Antibody Fv design against a DUF86 domain-containing protein

The target is a DUF86 domain-containing protein: MKKERTCKMFIEDIIVSINKIEEYIKDFSYEKFNSNEMVVDAVIRNFEIIGEAVNNIPKEIHDKDNNIPWKEMKGLRNMVLHEYFGIDKSIIWEIANKDLAEVKPKIKLLLKSLK

The starting Fv, numbered sequentially along each chain: VH: QVQLQQSGADLVRPGASVKLSCTASGFTFIRGGVHWVKQRPEQGLEWIGRIFSLLRWPKYAPKFQDKATLTADTSSNTAYLQLSSLTSEDTAVYYCGRLLRKSSWGQGTTLTVSS VL: DIVMTQSQKLMSTSVGDRVSITCKASQIVENVVAWYQQKPGQSPKPLIYLASNRNTGVPDRFTGSGSGTDFTLTINNVQSDDLADYFCLQNFGSLLTFGAGTKLELK

Predicted complex (target, then binder):
């Protein structure tokens, strides 16, 4: 019960950050995204928030839904170092524009199951 | 300059599994997505999926979700395509590659499934 | 799924001609389209990325155009070395899809 209420807050943080990313890149092409460093930085900041929120969700909650890519989402915080690692911004764009849209309904369903 | 070297041709029996490899060489590690593509004789190209090597985050075309498993080993600069429950329809040439920007393709691996 | 349609499966041409190969997306894909050339027994060779940009080493006689749903690969002054299969690819949608290809051959 206590873990589920605390977990609910982190799951909500994931949804909020996904929604922010969607708003920031609304009507963007990849070329517009790639040339707008402020938006790139804002997306990466929200990747970090998502990764930290996943890190704070207990393993037993992760085990409740195997269709959510928990391990991969936890790794999103590594994108803060994208220039240092030489990561192509196209990866950041694909996660922001495509992968998180597929994840969001799964996260929302999990949130409902904890109420 | 990135070169993609794929594992050699393989002949396997129906029902078996096989693991195909794709190794990047050069000074740049695989920092983008590694894509896998199937081509059968007289048929077009089919996208199997891609994996973000650093994040180890796979994504599959629906047709291949129960057939293919994508993994990556960043220490060896190698991506893998595992195919399970092989049938004659899995007989094909399999390519790994980076698609669209800075595109490069491996030489292909011929897989033959025969009883 | 975004379907990429190459309505011409086979095109006959002569050396020196100008040829246009078309690709139509079932949905808007902006400019996130690539063109590839493939000869028998070889891996695909990249020609065009982002609808209109030539890859390194691709001759100037290859040009790409279009955006949204309608895309064209144009080959000016066709050479015998240009006889191959040509196909488009979109990476705008959540799934990547290829056109079925257009084979270019001599009359």

All structures and binding changes here are computed predictions, not measurements.

Variant 1 combines heavy-chain Trp57Arg and Lys59Arg with light-chain Phe92Glu. Trp57 rests against target Pro69, Glu72, Leu76, Ile95 and Asp99, Lys59 pairs with target Glu102, and the Phe92 backbone hydrogen-bonds to target Lys98. For predicted binding, the set is detrimental. No reliable pose emerges, so new contacts cannot be read. Arginine may cover a partly nonpolar patch less well than tryptophan's broad ring, though no edit is isolated.

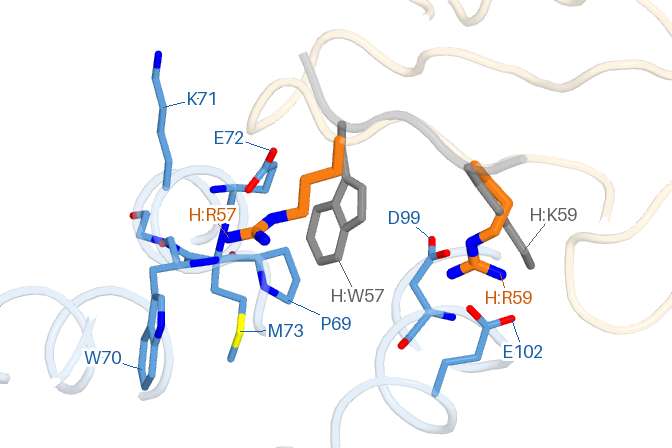
Heavy-chain Trp57Arg and Lys59Arg overlaid on the baseline pose near target Pro69, Glu72, Asp99 and Glu102, with old side chains gray, new ones orange and target residues blue. Only one of the repeated predictions is pictured each time, with dashes for its possible hydrogen bonds; the text goes by what most predictions agree on, which may be fewer bonds.

Variant 2 makes heavy-chain Phe52Trp, Trp57Lys and Arg101Phe. Besides the Trp57 patch, this involves Phe52 against target Ile91, Glu94 and Ile95, and Arg101 against target Tyr30. The model suggests looser binding than the baseline. The placement is uncertain, and losing the ring at position 57 is again one possible cause.

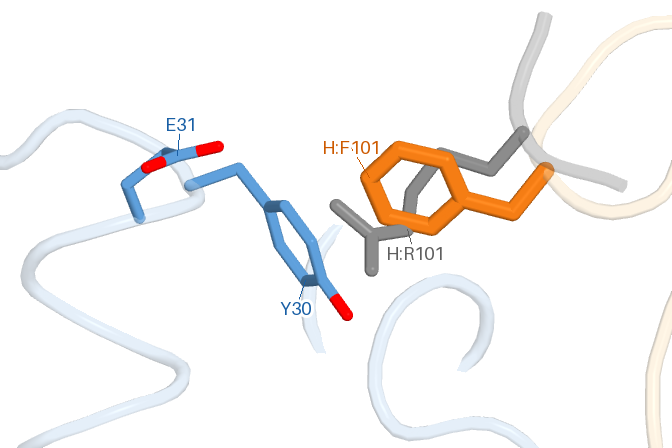
Heavy-chain Arg101Phe overlaid on the baseline pose beside target Tyr30 and Glu31.

Variant 3 is heavy-chain Gly33Ile alone, at a CDR-H1 glycine that grazes target Ile91. In a word, the prediction is worse. Isoleucine adds bulk and restricts the backbone, but without a dependable pose the contacts offer no explanation.

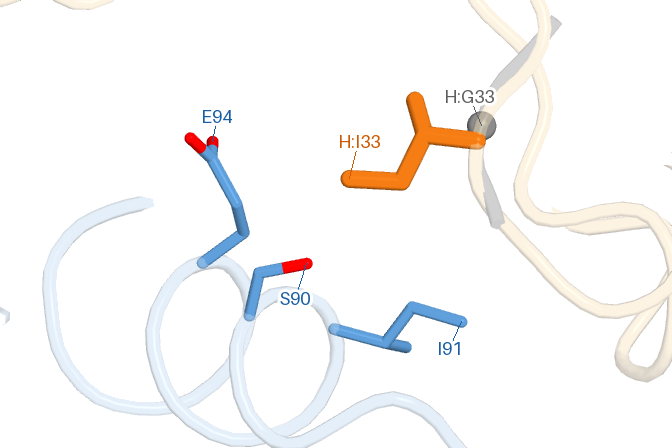
Heavy-chain Gly33Ile near target Ser90, Ile91 and Glu94.

Variant 4 joins heavy-chain Trp57Arg to light-chain Phe92Asp and Gly93Glu, changing the tryptophan and two CDR-L3 residues whose backbones hydrogen-bond to target Lys98. The predicted call is reduced binding, with no settled pose. Acids near a lysine look complementary, but the existing bonds use the main chain and may depend more on loop shape than on charge.

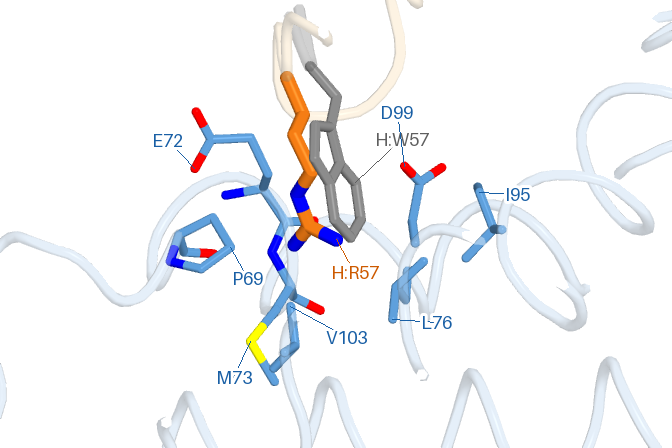
Heavy-chain Trp57Arg overlaid on the baseline pose near target Pro69, Glu72, Leu76, Ile95 and Asp99.

Variant 5 carries heavy-chain Arg56Asn with light-chain Glu30Leu and Phe92Ser. Arg56 only brushes target Glu72, Glu30 has no consistent partner, and Phe92 bonds to target Lys98. The edits are predicted to be detrimental, and the complex is poorly defined. Phe92 is the most engaged of the old residues, which makes its loss a tentative suspect.

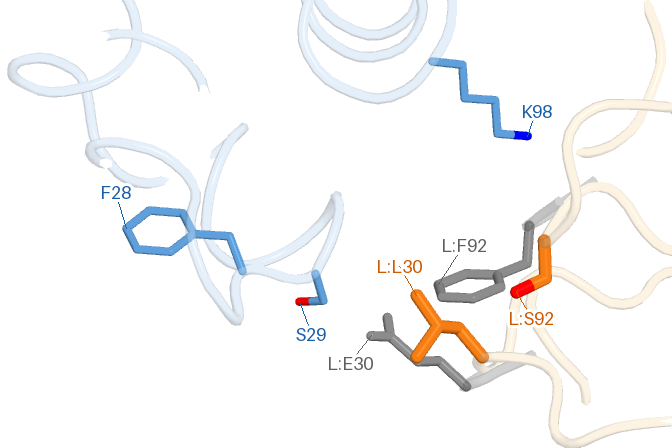
Light-chain Phe92Ser and Glu30Leu with target Phe28, Ser29 and Lys98.

Variant 6 makes heavy-chain Arg31Lys and Arg101Lys with light-chain Asn91Ser. Arg31 hydrogen-bonds to the backbone of target Phe85 and lies against Gly86, Arg101 meets target Tyr30, and the Asn91 backbone bonds to target Lys98. Modeling suggests these changes loosen binding. Lysine keeps the charge but lacks arginine's flat guanidinium group; with no trustworthy pose, it is unclear whether that matters.

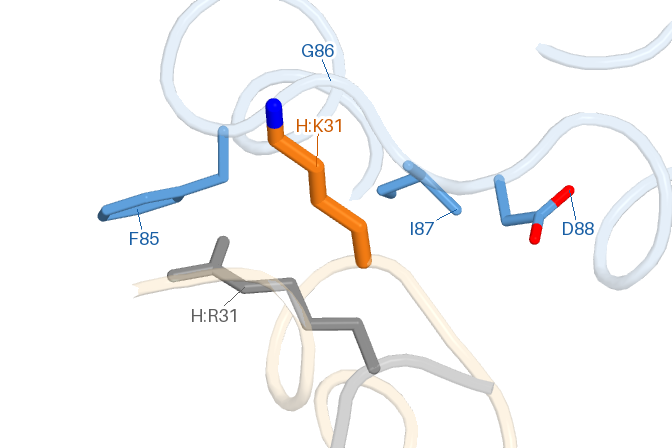
Heavy-chain Arg31Lys beside target Phe85, Gly86, Ile87 and Asp88.

Variant 7 is heavy-chain Arg50Asn, at a CDR-H2 arginine that forms salt bridges with target Glu94 and Asp99. The computed verdict is worse, and the Fv finds no convincing placement. Asparagine is short and neutral, so this single edit probably costs both the reach and the charge that those acids call for.

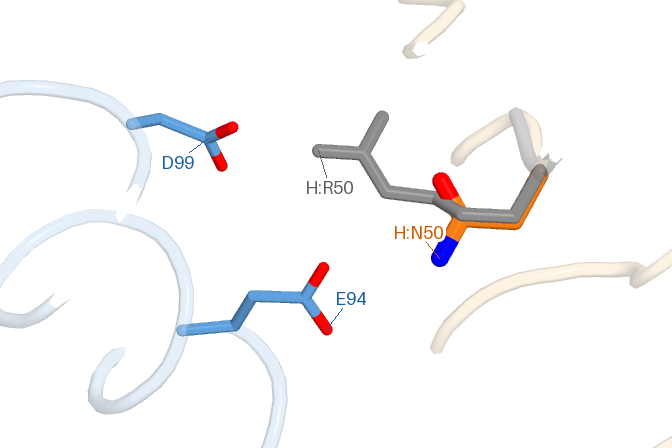
Heavy-chain Arg50Asn overlaid on the baseline pose with target Glu94 and Asp99.

Variant 8 combines heavy-chain Arg31Gln and Leu55Lys with light-chain Leu50Gly. Arg31 sits at target Phe85 and Gly86, Leu55 lies against target Gly75 and Met79, and Leu50 skims target Glu31. The prediction is reduced binding, with an unresolved pose. A charge at the nonpolar Leu55 site could be costly, but the other edits may contribute.

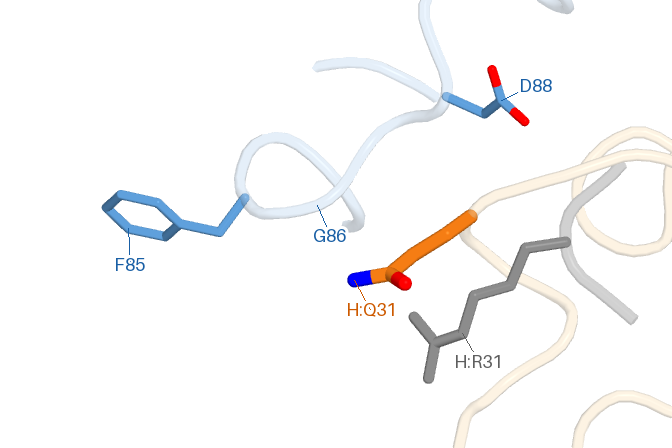
Heavy-chain Arg31Gln near target Phe85, Gly86 and Asp88.

Variant 9 is heavy-chain Arg56Tyr, where the arginine has only slight contact with target Glu72. For predicted binding, the edit is about neutral, and the baseline stays. Tyrosine is just as marginal against Glu72, suggesting that this side chain contributes little.

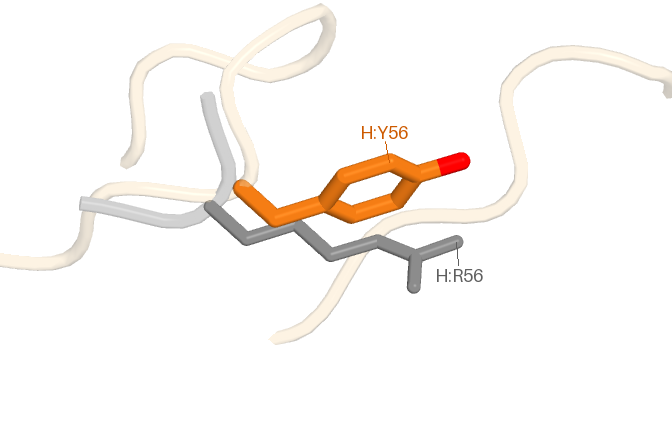
Heavy-chain Arg56Tyr, with no target residue close enough to be drawn.

Variant 10 is light-chain Phe92Ile, changing only this backbone partner of target Lys98. The model suggests looser binding and gives no firm pose. Since isoleucine is also hydrophobic, the aromatic ring may help shape CDR-L3 in a way the backbone contact does not reveal.

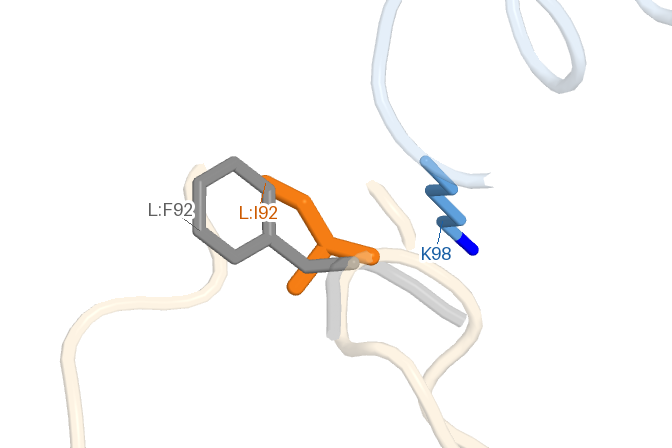
Light-chain Phe92Ile beside target Lys98.

Variant 11 brings together heavy-chain Ile30Arg and Gly33Ile with light-chain Ser94Gln. Ile30 has no lasting target contact, while Gly33 grazes target Ile91 and Ser94 grazes target Glu102. The computed verdict is far better, and all three edits enter the baseline. Arg30 forms a salt bridge with target Glu83, which heavy-chain Leu54 now also contacts. Ile33 nestles against target Ile91, and Gln94 lies along target Lys98 and hydrogen-bonds to its backbone. The longer side chains plausibly span gaps that the old ones leave open. Gly33Ile is unfavorable alone, so any benefit from it seems to depend on its companions.

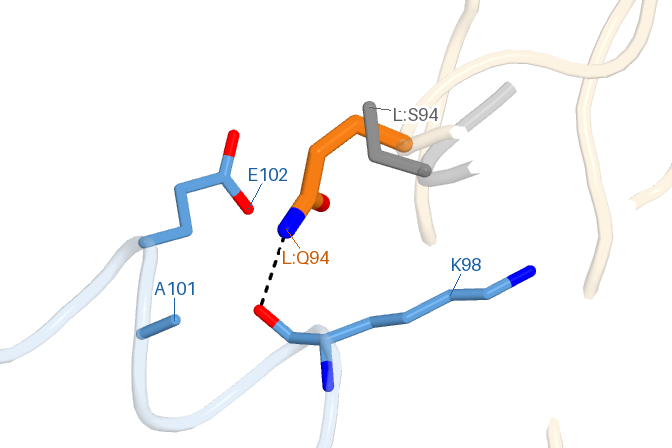
Light-chain Ser94Gln with target Lys98, Ala101 and Glu102.

Variant 12 is light-chain Asn91Thr. In this baseline, Asn91 hydrogen-bonds to target Lys98 through both its backbone and its side chain. The predicted call is enhanced binding, and the edit is carried forward. Thr91 keeps only the backbone bond, while heavy-chain Leu100 gains contact with target Glu94. The compact, branched side chain may let the neighboring loops settle more closely, outweighing the lost bond.

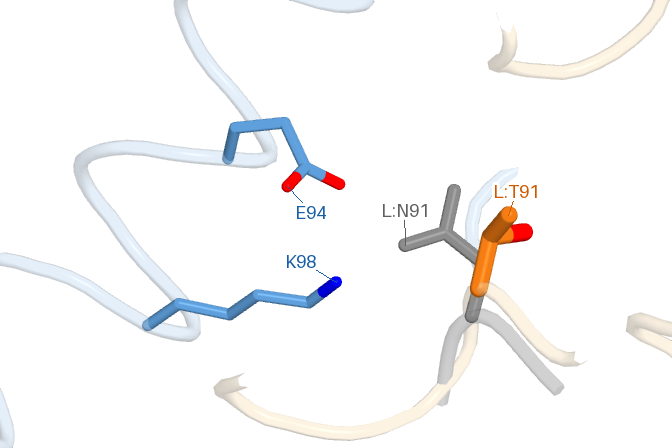
Light-chain Asn91Thr near target Glu94 and Lys98.

Variant 13 makes heavy-chain Phe52Arg, Leu54Tyr and Arg56Tyr. Phe52 now lies against target Ile91, Glu94, Ile95 and Asp99, Leu54 meets target Met79 and Glu83, and Arg56 brushes target Glu72. For predicted binding, the set is strongly detrimental, leaving no credible pose. Arg56Tyr is neutral in the earlier background, so suspicion falls on the charge beside the target's isoleucines or the bulk at position 54.

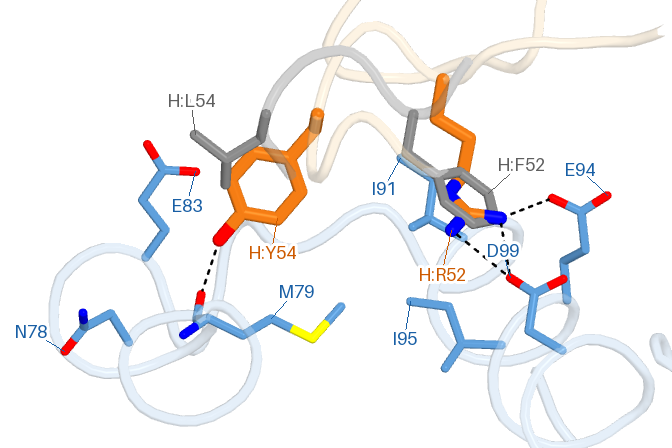
Heavy-chain Phe52Arg and Leu54Tyr near target Met79, Glu83, Ile91 and Ile95.

Variant 14 pairs heavy-chain Phe52Ile with light-chain Phe92Tyr and Gln94Lys. Phe52 covers the patch around target Ile95, and Phe92 and Gln94 both hydrogen-bond to target Lys98. The modeled complex suggests looser binding. Ile52 retains only target Ile95, Tyr92 scarcely reaches Lys98, and Lys94 just skims target Glu102. Target Glu94 gains contact with heavy-chain Ile33 and a salt bridge with heavy-chain Arg50, but loses heavy-chain Leu100. The weakened hold on Lys98 is a likely cause, perhaps aggravated by placing another lysine nearby.

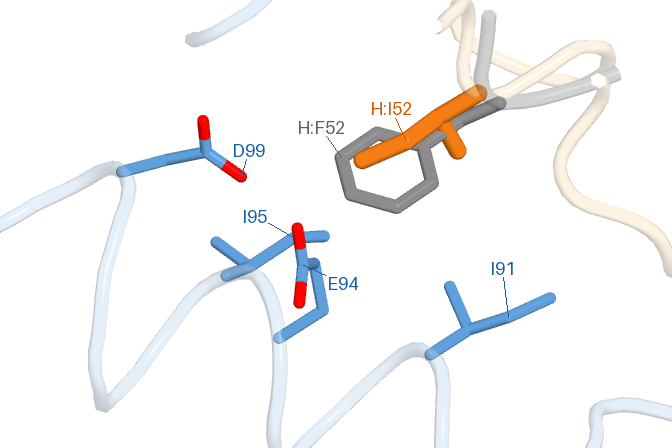
Heavy-chain Phe52Ile with target Ile91, Glu94, Ile95 and Asp99.

Variant 15 combines heavy-chain Leu54Asn and Leu55Ile with light-chain Leu50Phe. Leu54 rests on target Met79 and Glu83, Leu55 on target Gly75, Leu76 and Met79, and Leu50 skims target Glu31. In short, the prediction is far worse. Asn54 only grazes target Met79 and Ile91, Ile55 keeps just Met79, and heavy-chain Leu100 leaves target Glu94. Phe50 does settle against target Tyr30 and Glu31, and heavy-chain Arg98 pairs with target Asp88. Those gains apparently cannot offset the thinner nonpolar cover around Met79.

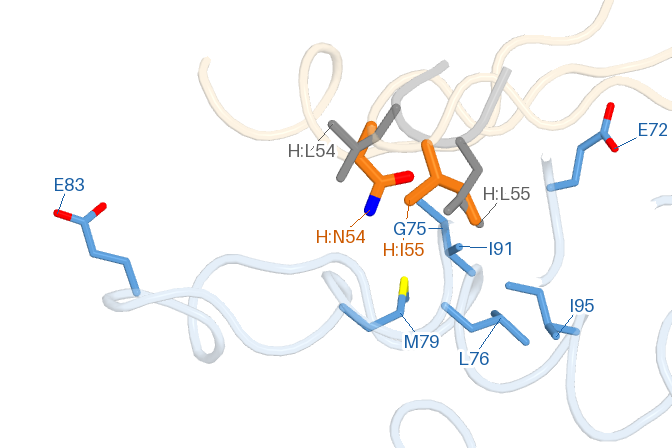
Heavy-chain Leu55Ile and Leu54Asn near target Gly75, Leu76, Met79 and Glu83.

Variant 16 makes heavy-chain Arg31Lys and Phe52Ile with light-chain Asn31Thr. Arg31 now lies against target Gly86 and bonds to its backbone, Phe52 covers the patch around target Ile95, and Asn31 has no stable target contact. The predicted call is enhanced binding, and all three edits are kept. Lys31 stays on Gly86 without the hydrogen bond, Ile52 touches only Ile95, and Thr31 remains unengaged. As in variant 14, target Glu94 trades heavy-chain Leu100 for heavy-chain Ile33 and Arg50, and here light-chain Leu50 also settles against target Glu31. The smaller Ile52 may make room for that rearrangement, which could pay off when CDR-L3 is left intact, but no edit can be credited alone.

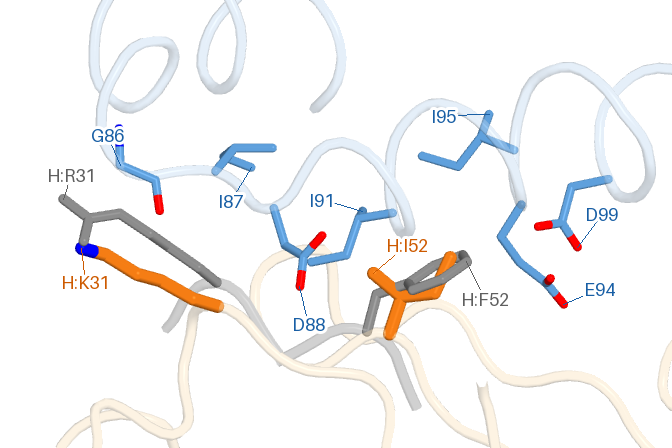
Heavy-chain Arg31Lys and Phe52Ile near target Gly86, Ile91, Glu94 and Ile95.

Variant 16 is the best design overall, with a confidently modeled interface and predicted binding far better than the start. It carries heavy-chain Ile30Arg, Arg31Lys, Gly33Ile and Phe52Ile, and light-chain Asn31Thr, Asn91Thr and Ser94Gln.

Its sequence is: VH: QVQLQQSGADLVRPGASVKLSCTASGFTFRKGIVHWVKQRPEQGLEWIGRIISLLRWPKYAPKFQDKATLTADTSSNTAYLQLSSLTSEDTAVYYCGRLLRKSSWGQGTTLTVSS VL: DIVMTQSQKLMSTSVGDRVSITCKASQIVETVVAWYQQKPGQSPKPLIYLASNRNTGVPDRFTGSGSGTDFTLTINNVQSDDLADYFCLQTFGQLLTFGAGTKLELK

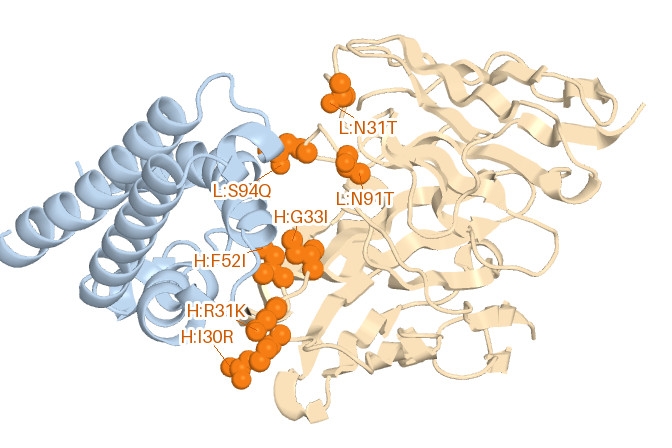
The whole final complex, with the target pale blue, the Fv pale orange and side chains that differ from the start as orange spheres.

The predictions favor nonpolar cover of the target's helices, bordered by long basic side chains. In the heavy chain, that means Ile33 and Ile52 at target Ile91 and Ile95, leucines at 54 and 55 around target Met79, and Trp57 over target Pro69, Leu76 and Ile95. Heavy-chain Arg50 serves target Glu94 and Asp99, and heavy-chain Arg30 reaches target Glu83. In the light chain, they favor a CDR-L3 that holds target Lys98 through backbone hydrogen bonds, with Thr91, Phe92, Gly93 and Gln94.

Single edits argue against a short, neutral residue at heavy-chain 50 and isoleucine at light-chain 92, while heavy-chain 56 tolerates tyrosine. Grouped edits argue less firmly against charges at heavy-chain 52, 55 and 57, replacing heavy-chain Leu54, and adding charges to CDR-L3. Heavy-chain Gly33Ile, Arg31Lys and Phe52Ile each appear in both favored and disfavored variants, so they are best judged with the edits that accompany them.